# Reviewing a minibinder against Craniofacial development protein 2-like

The target was Craniofacial development protein 2-like.

Target sequence: MGDFNAKAGQKEDETEICVGTYGYGERNERGAKMIQFTLQNGLYVMNTFFKKHPNRKWTWASPDGITKNEIDFIMTDKKWIIRDVQVLGEFSIGSDHRIVRTRIEFNLKSERRKMIRKRT

Starting binder sequence: PWFDVYIQGDRITVIPLEDENLRYVYRDRHFYIYDKNGNQLDVFRESEVELYARKYPNLRDILEIARAFAQ

Modelled complex:
């Protein structure tokens, strides 16, 4: 569940509204499943909507440093609250995953008015 | 309100831009609150958020933010 290596890649056609054009690397099978899931659930893979230098896109490196993947994603149904997504390469002390920083504008009261609905 | 959110693995750190002296670290259903110098101010479970909401005015917003990223 939490140990999969899903690579989102880039938008492949106009129907893929959940993914942008700036994803790092090539989509794999697990990535395709993730894209299907996000599309079906009205989610957006926000990392893929922000252009950054390629060396600032990957979030994980293999132990030998050769393989680099973007596998830590910011996903939301509220695309508009995410104002930036940035990967911090210099702040990975003690982990094989880089820190992902996002800047958001959020207010629970405002979002509750928009999202109040019956759930079962 | 505006927030910077730092994500590393299962560790989520939220900084409200209106009060950048506070660091709200969320991990394993706990909040760890630090000041900007790294001093730990509080530790509590996610289930105890309402007990601390008056001390930390942004905490309810931050809880929803942290839950959104703790997938």
């Amino acid at each position: 569940m939490g140990d999969f290596n899903a690579k989102a890649g880039q938008k492949e056609d106009e129907t893929e509204i959940c993914v942008g054009t700036y994803g790092y690397g090539e989509r794999n099978e697990r990535g395709a499943k993730m894209i299907q899931f996000t599309l079906q659930n009205g989610l957006y893979v926000m990392n893929t909507f922000f252009k950054k230098h390629p060396n600032r896109k990957w979030t994980w490196a293999s132990p030998d440093g050769i393989t680099k993947n973007e596998i830590d994603f910011i996903m939301t149904d509220k695309k508009w609250i995410i104002r930036d997504v940035q990967v911090l390469g210099e702040f990975s002390i003690g982990s094989d995953h880089r820190i992902v920083r996002t800047r958001i504008e959020f207010n629970l009261k405002s979002e509750r008015r928009k999202m109040i609905r019956k759930r079962t | 309100p505006w927030f910077d959110v730092y994500i590393q693995g299962d560790r989520i750190t939220v900084i409200p831009l209106e009060d950048e002296n506070l660091r709200y670290v969320y991990r394993d259903r706990h909040f760890y609150i630090y000041d900007k110098n790294g001093n730990q101010l509080d530790v509590f479970r996610e289930s105890e958020v309402e007990l601390y909401a008056r001390k930390y005015p942004n905490l309810r917003d931050i809880l929803e933010i942290a839950r959104a990223f703790a997938q």

Every structure and every effect on binding described here was predicted by computation rather than measured.

## The binder's first strand

The first variant combined W2L and F3Y. Binder Trp2 had rested against target Arg83, Arg103 and Glu105, while Phe3 had touched target Ile104 and Phe106 and shared a backbone hydrogen bond with Ile104. Predicted affinity rose, and this variant became the working design. Leu2 kept only the Glu105 contact, Tyr3 retained the contacts of Phe3, and binder Asp4 gained one with target Arg101. A large ring at position 2 appeared dispensable, but neither edit could be credited separately.

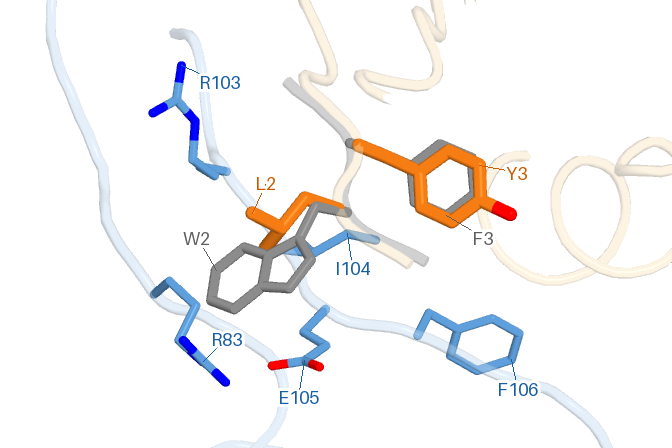
W2L and F3Y near target Arg83, Arg103, Ile104, Glu105 and Phe106, with old side chains gray, new ones orange and target residues blue. Dashes in these pictures mark polar contacts in a single prediction; the text goes by what most predictions agree on, which may be fewer bonds.

V5P replaced a valine that lay against target Thr102 and Ile104 and paired with the backbone of Thr102. The variant was predicted to bind far more weakly. Pro5 still touched both residues and hydrogen-bonded to Thr102, but binder Tyr3 lost its packing against Ile104, and binder Phe69 left Thr102. Proline has a constrained backbone and no amide hydrogen, so it probably distorted the strand and the packing around it.

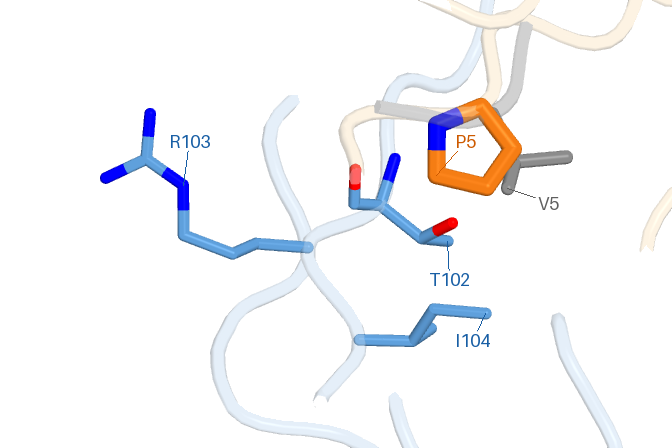
V5P beside target Thr102, Arg103 and Ile104.

## Around target Phe106

In the binder's second helix, D61T changed an aspartate that touched target Phe106 and hydrogen-bonded to the backbone of target Leu108. The result was predicted to bind more tightly, and the edit was carried forward. Thr61 stayed against Phe106 without the hydrogen bond. A neutral side chain may have been easier than a carboxylate to shield from water beside these hydrophobic residues.

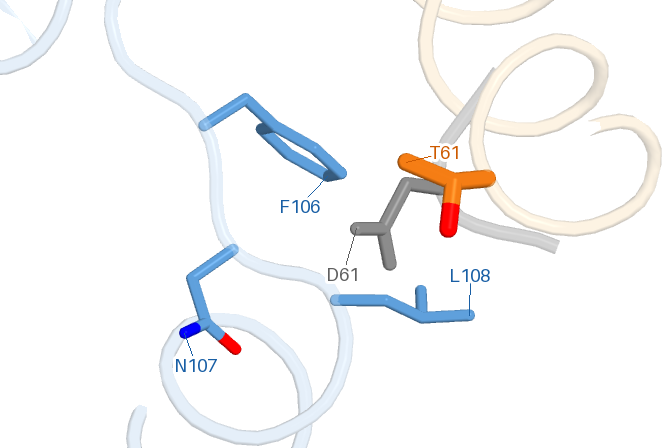
D61T with target Phe106, Asn107 and Leu108.

Y3M exchanged the binder ring lying against target Ile104 and Phe106 for a flexible chain. Predicted affinity fell. Met3 preserved the backbone bond to Ile104 but packed against neither residue. Binder Pro1 also lost target Asn107, and binder Glu64 lost Phe106 and Leu108, although binder Ala68 and Phe69 reached target Ile116. The ring likely helped seat both strand and helix on this patch.

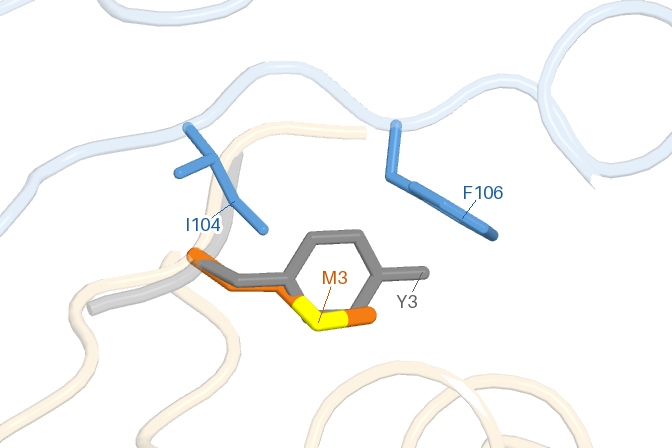
Y3M next to target Ile104 and Phe106.

## Along the strand and the flanking helix

Y6Q altered a strand tyrosine that contacted target Leu88, Ile99 and Arg101. Predicted binding was essentially unchanged, and the working design kept Tyr6. Gln6 held on to Ile99 and Arg101 but not Leu88, and a contact that binder Ile7 made with target Met1 in the working design disappeared. Neither lost contact seemed essential.

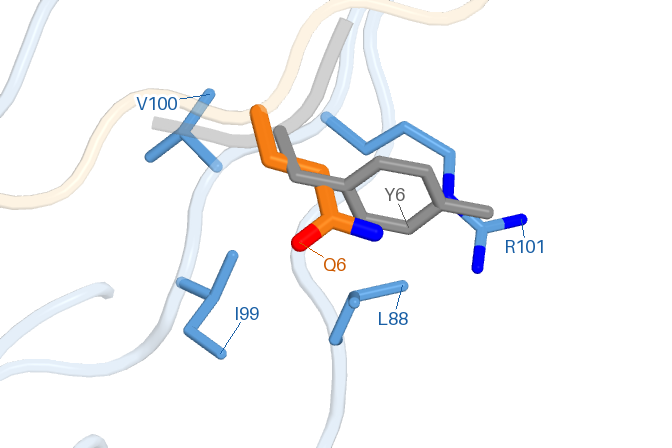
Y6Q among target Leu88, Ile99, Val100 and Arg101.

The helix edit R60K replaced an arginine that only grazed target Leu108. It left predicted affinity about level and was not adopted. Lys60 found no lasting partner on the target, and binder Ile7 again lost target Met1. Position 60 probably lay too far out for the choice of positive side chain to matter.

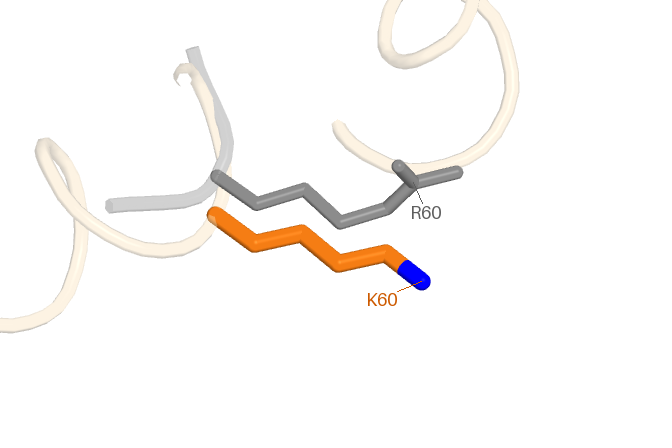
R60K, with no target residue near enough to be drawn.

I65V trimmed a methyl group from a helix residue that sat against target Ile104 and Phe106. The variant was predicted to bind about as well as the working design, which retained Ile65. Val65 reached the same residues, suggesting that a smaller branched hydrocarbon covered the patch adequately.

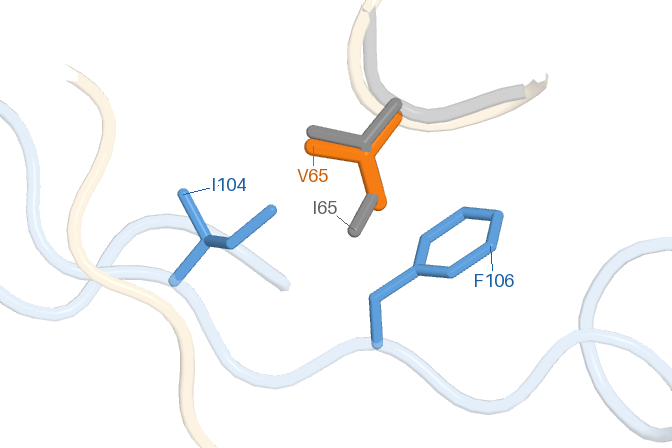
I65V facing target Ile104 and Phe106.

V5L enlarged the strand valine that touched target Thr102 and Ile104. There was no clear shift in predicted affinity, so Val5 stayed. Leu5 kept those contacts and the backbone bond. Binder Phe69 traded Thr102 for target Ile81, and binder Asp4 lost target Arg101. The site apparently absorbed the extra nonpolar bulk by repacking.

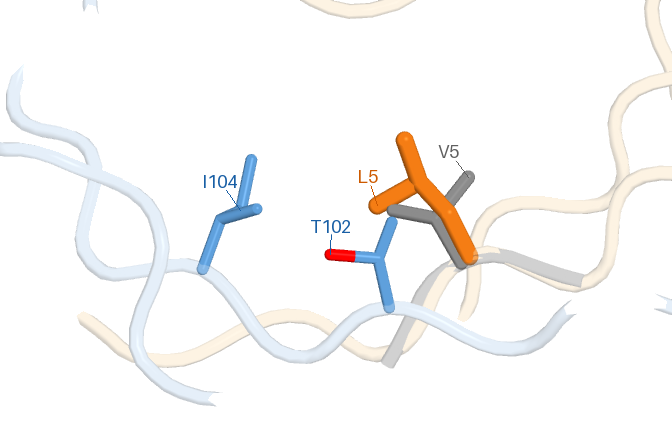
V5L against target Thr102 and Ile104.

The next variant paired L2I with V5L, where binder Leu2 had touched target Glu105 and Val5 had touched target Thr102 and Ile104. Predicted affinity held steady, and neither edit was kept. Ile2 contacted target Arg103 in place of Glu105, while Leu5 maintained the valine's contacts. Binder Pro1, Asp4 and Ile7 lost their packing with target Asn107, Arg101 and Met1, respectively. Since V5L alone had also been neutral, position 2 seemed to accept either isomer.

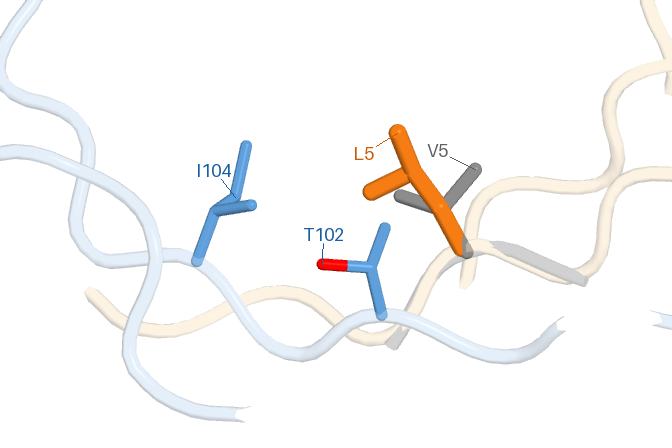
V5L, from the variant also carrying L2I, with target Thr102 and Ile104.

## Around target Thr102 and Ile104

F69N put a small amide in place of the helix ring that lay across target Ile74, Thr102 and Ile104. Predicted affinity fell sharply. Asn69 made no persistent contact with the target, and binder Ile7 parted from target Met1. The likely cost was leaving a largely nonpolar surface uncovered, since asparagine was too short and polar to stand in for the ring.

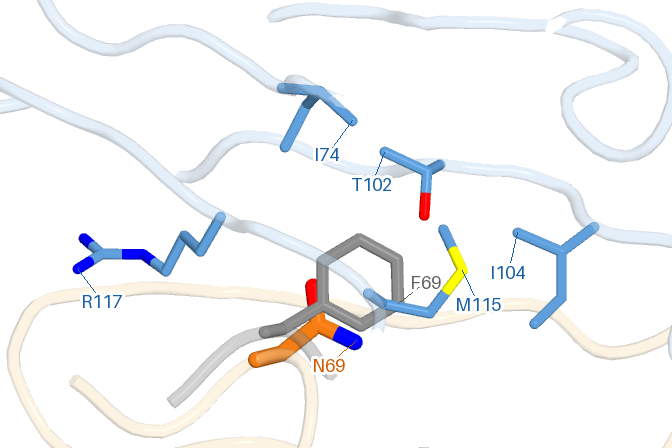
F69N with target Ile74, Thr102, Ile104, Met115 and Arg117.

D4M and V5H came together. Binder Asp4 had formed a salt bridge with target Arg103 and touched Arg101, while Val5 had rested on target Thr102 and Ile104. This variant was predicted to bind much more weakly. Met4 touched both arginines but could not form a salt bridge. His5 kept the backbone pairing and the Ile104 contact, and added a hydrogen bond to Thr102. Binder Tyr3, Ile7 and Leu17 lost packing with target Ile104, Met1 and Arg103, respectively, while binder Phe69 gained target Thr76. The missing charge pair, a polar ring in a nonpolar site, or both could have been responsible.

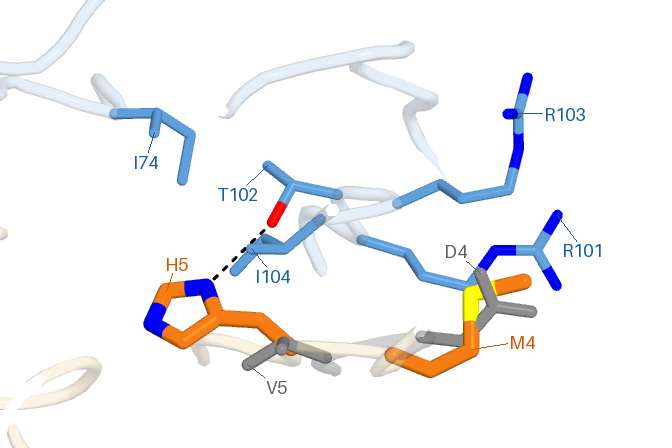
D4M and V5H near target Ile74, Arg101, Thr102, Arg103 and Ile104.

## The second helix and the binder's tail

Q71N shortened the binder's terminal residue, which had only brushed target Met1. Predicted binding hardly moved, and Gln71 remained. Asn71 had no stable contact with the target, consistent with a tail that contributed little.

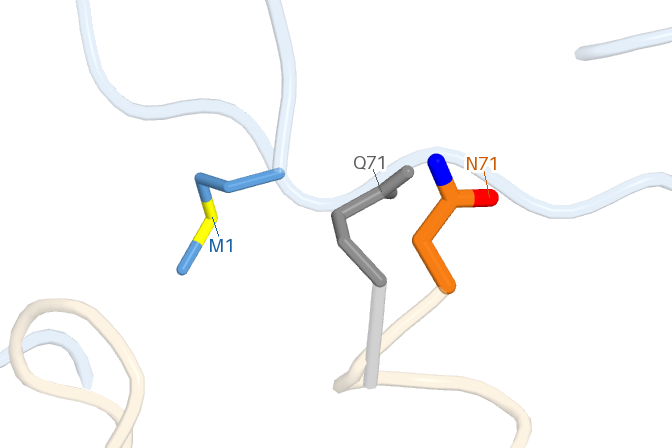
Q71N and target Met1.

E64D shortened a helix glutamate that leaned on target Phe106 and Leu108. The variant was predicted to bind more weakly. Asp64 made only glancing contact with target Leu108 and Arg112. Binder Pro1 and Ile7 lost target Asn107 and Met1, while binder Ala68 and Phe69 picked up target Ile116. With the charge unchanged, glutamate's advantage probably lay in its extra methylene, which offered reach, or in its greater preference for helices.

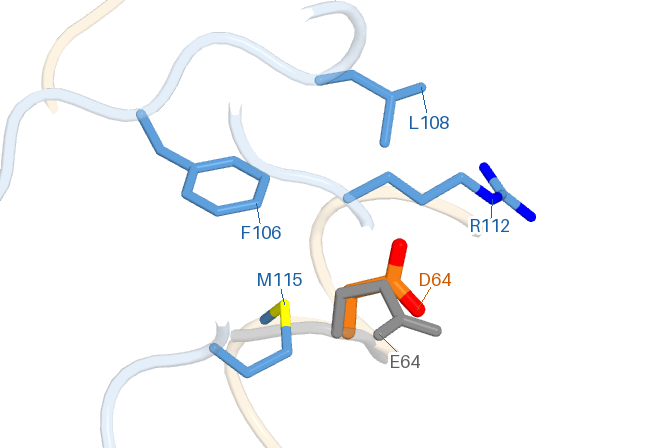
E64D with target Phe106, Leu108, Arg112 and Met115.

R60W placed a large aromatic group where binder Arg60 had skimmed target Leu108. Predicted affinity was much the same, and the edit was set aside. Trp60 also made only marginal contact with Leu108, and binder Ile7 lost target Met1. The added hydrophobic surface seemed to have little within reach to cover.

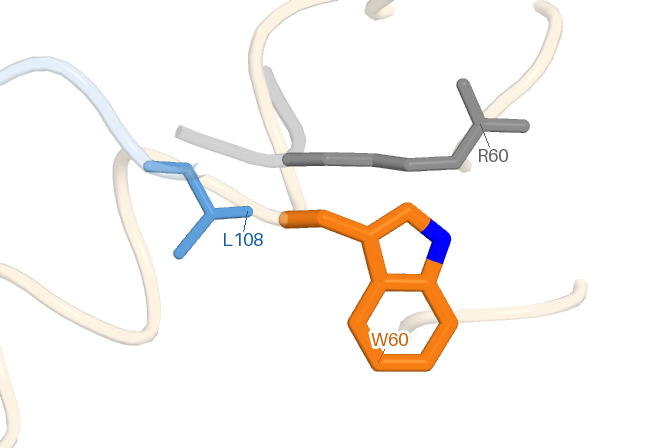
R60W near target Leu108.

## The paired strands and neighboring helix positions

I7T changed a strand isoleucine that touched target Met1 and paired with the backbone of target Val100. Predicted affinity rose, and Thr7 joined the working design. It kept the pairing and made a further hydrogen bond to the Val100 backbone, although the Met1 contact went and binder Val5 no longer packed against target Thr102. Threonine plausibly preserved the branched shape that suits a strand while offering a hydroxyl to a polar backbone group.

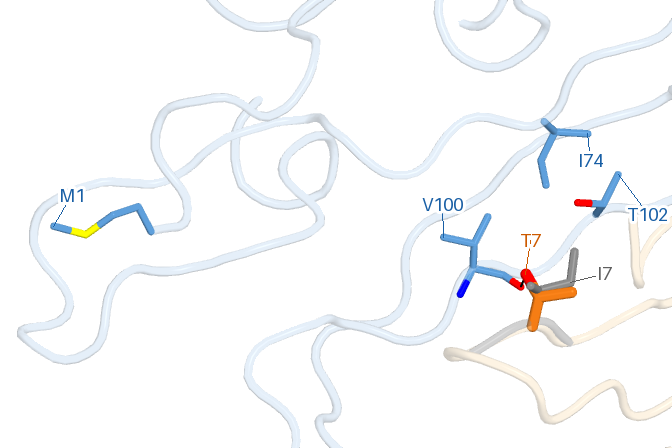
I7T among target Met1, Ile74, Val100 and Thr102.

Y3D introduced a short acid where the binder's tyrosine had covered target Ile104 and Phe106. A large fall in predicted affinity followed. Asp3 still paired with and touched Ile104 but lost Phe106. Binder Pro1 lost its backbone bond to Phe106 and its contact with target Asn107, and binder Asp4 left target Arg101. New contacts from binder Leu2 to target Arg83, Arg103 and Ile104 did not compensate. As with methionine, removing the ring appeared to loosen this end of the strand, and a charge beside nonpolar residues likely added to the penalty.

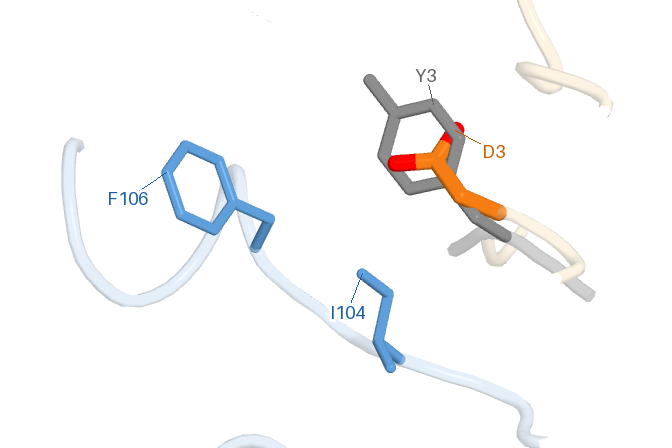
Y3D beside target Ile104 and Phe106.

Y6F was combined with I65V. Binder Tyr6 had contacted target Leu88, Ile99 and Arg101, and Ile65 had contacted target Ile104 and Phe106. The variant was predicted to bind about as tightly as the working design, which took neither edit. Both new residues kept their predecessors' partners, so the tyrosine hydroxyl and the isoleucine's extra methyl appeared to add little.

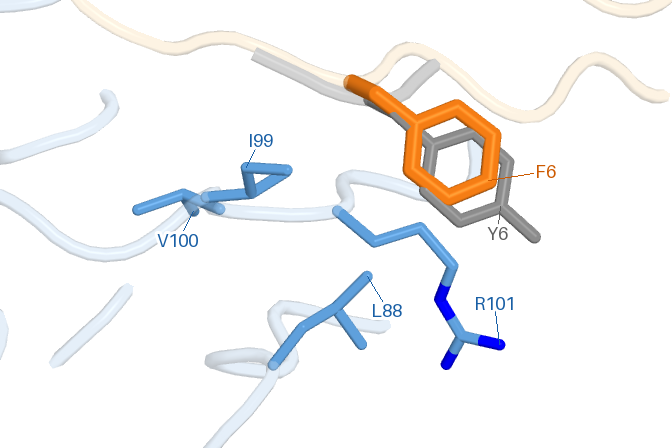
Y6F, from the variant also carrying I65V, with target Leu88, Ile99, Val100 and Arg101.

T61S removed a methyl group from the helix threonine that touched target Phe106. No real change in predicted affinity resulted, and Thr61 was retained. Ser61 still met Phe106. This suggested that the earlier gain here came from replacing aspartate with a small neutral residue, with little owed to the methyl.

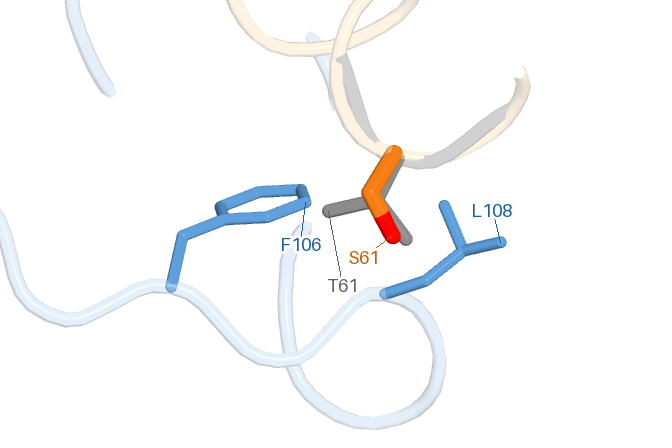
T61S next to target Phe106 and Leu108.

## The interface as a whole

The best design carried W2L, F3Y, I7T and D61T. It was predicted to bind far more tightly than the starting binder, and its interface was modelled with confidence.

Final binder sequence: PLYDVYTQGDRITVIPLEDENLRYVYRDRHFYIYDKNGNQLDVFRESEVELYARKYPNLRTILEIARAFAQ

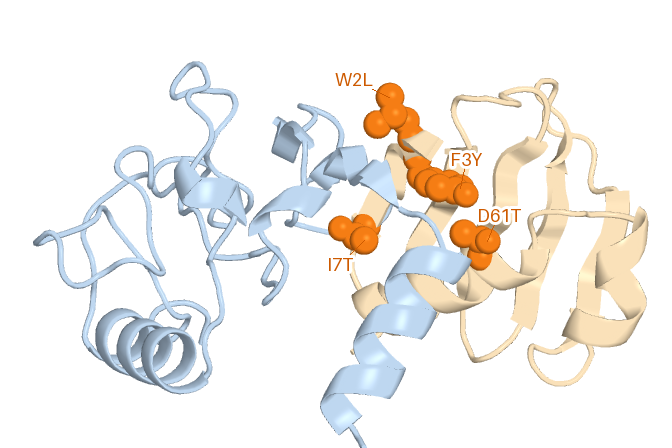
The whole final complex, with the target pale blue, the binder pale orange and side chains that differ from the start as orange spheres.

The predictions favored a binder strand paired with the target's backbone, with binder positions 1, 3, 5 and 7 bonded to target Phe106, Ile104, Thr102 and Val100. Position 3 did best with an aromatic ring, position 5 with valine or leucine, and position 7 with threonine. On the strand's other face, binder Asp4 formed a salt bridge with target Arg103, although its value was never isolated. Binder Gln8, never edited, hydrogen-bonded to target Ser92 and the backbone of His97.

On the binder's helix, the predictions favored a small neutral residue at 61, the length of glutamate at 64 and a branched hydrocarbon at 65, all around target Phe106. They also favored phenylalanine at 69, over target Ile74, Thr102 and Ile104. Binder positions 2, 6, 60 and 71 tolerated the replacements tried.

The edits to avoid, judged by predicted affinity, were removing the ring at 3 or 69, especially for a short polar or charged residue, placing proline at 5, shortening Glu64, and combining methionine at 4 with histidine at 5.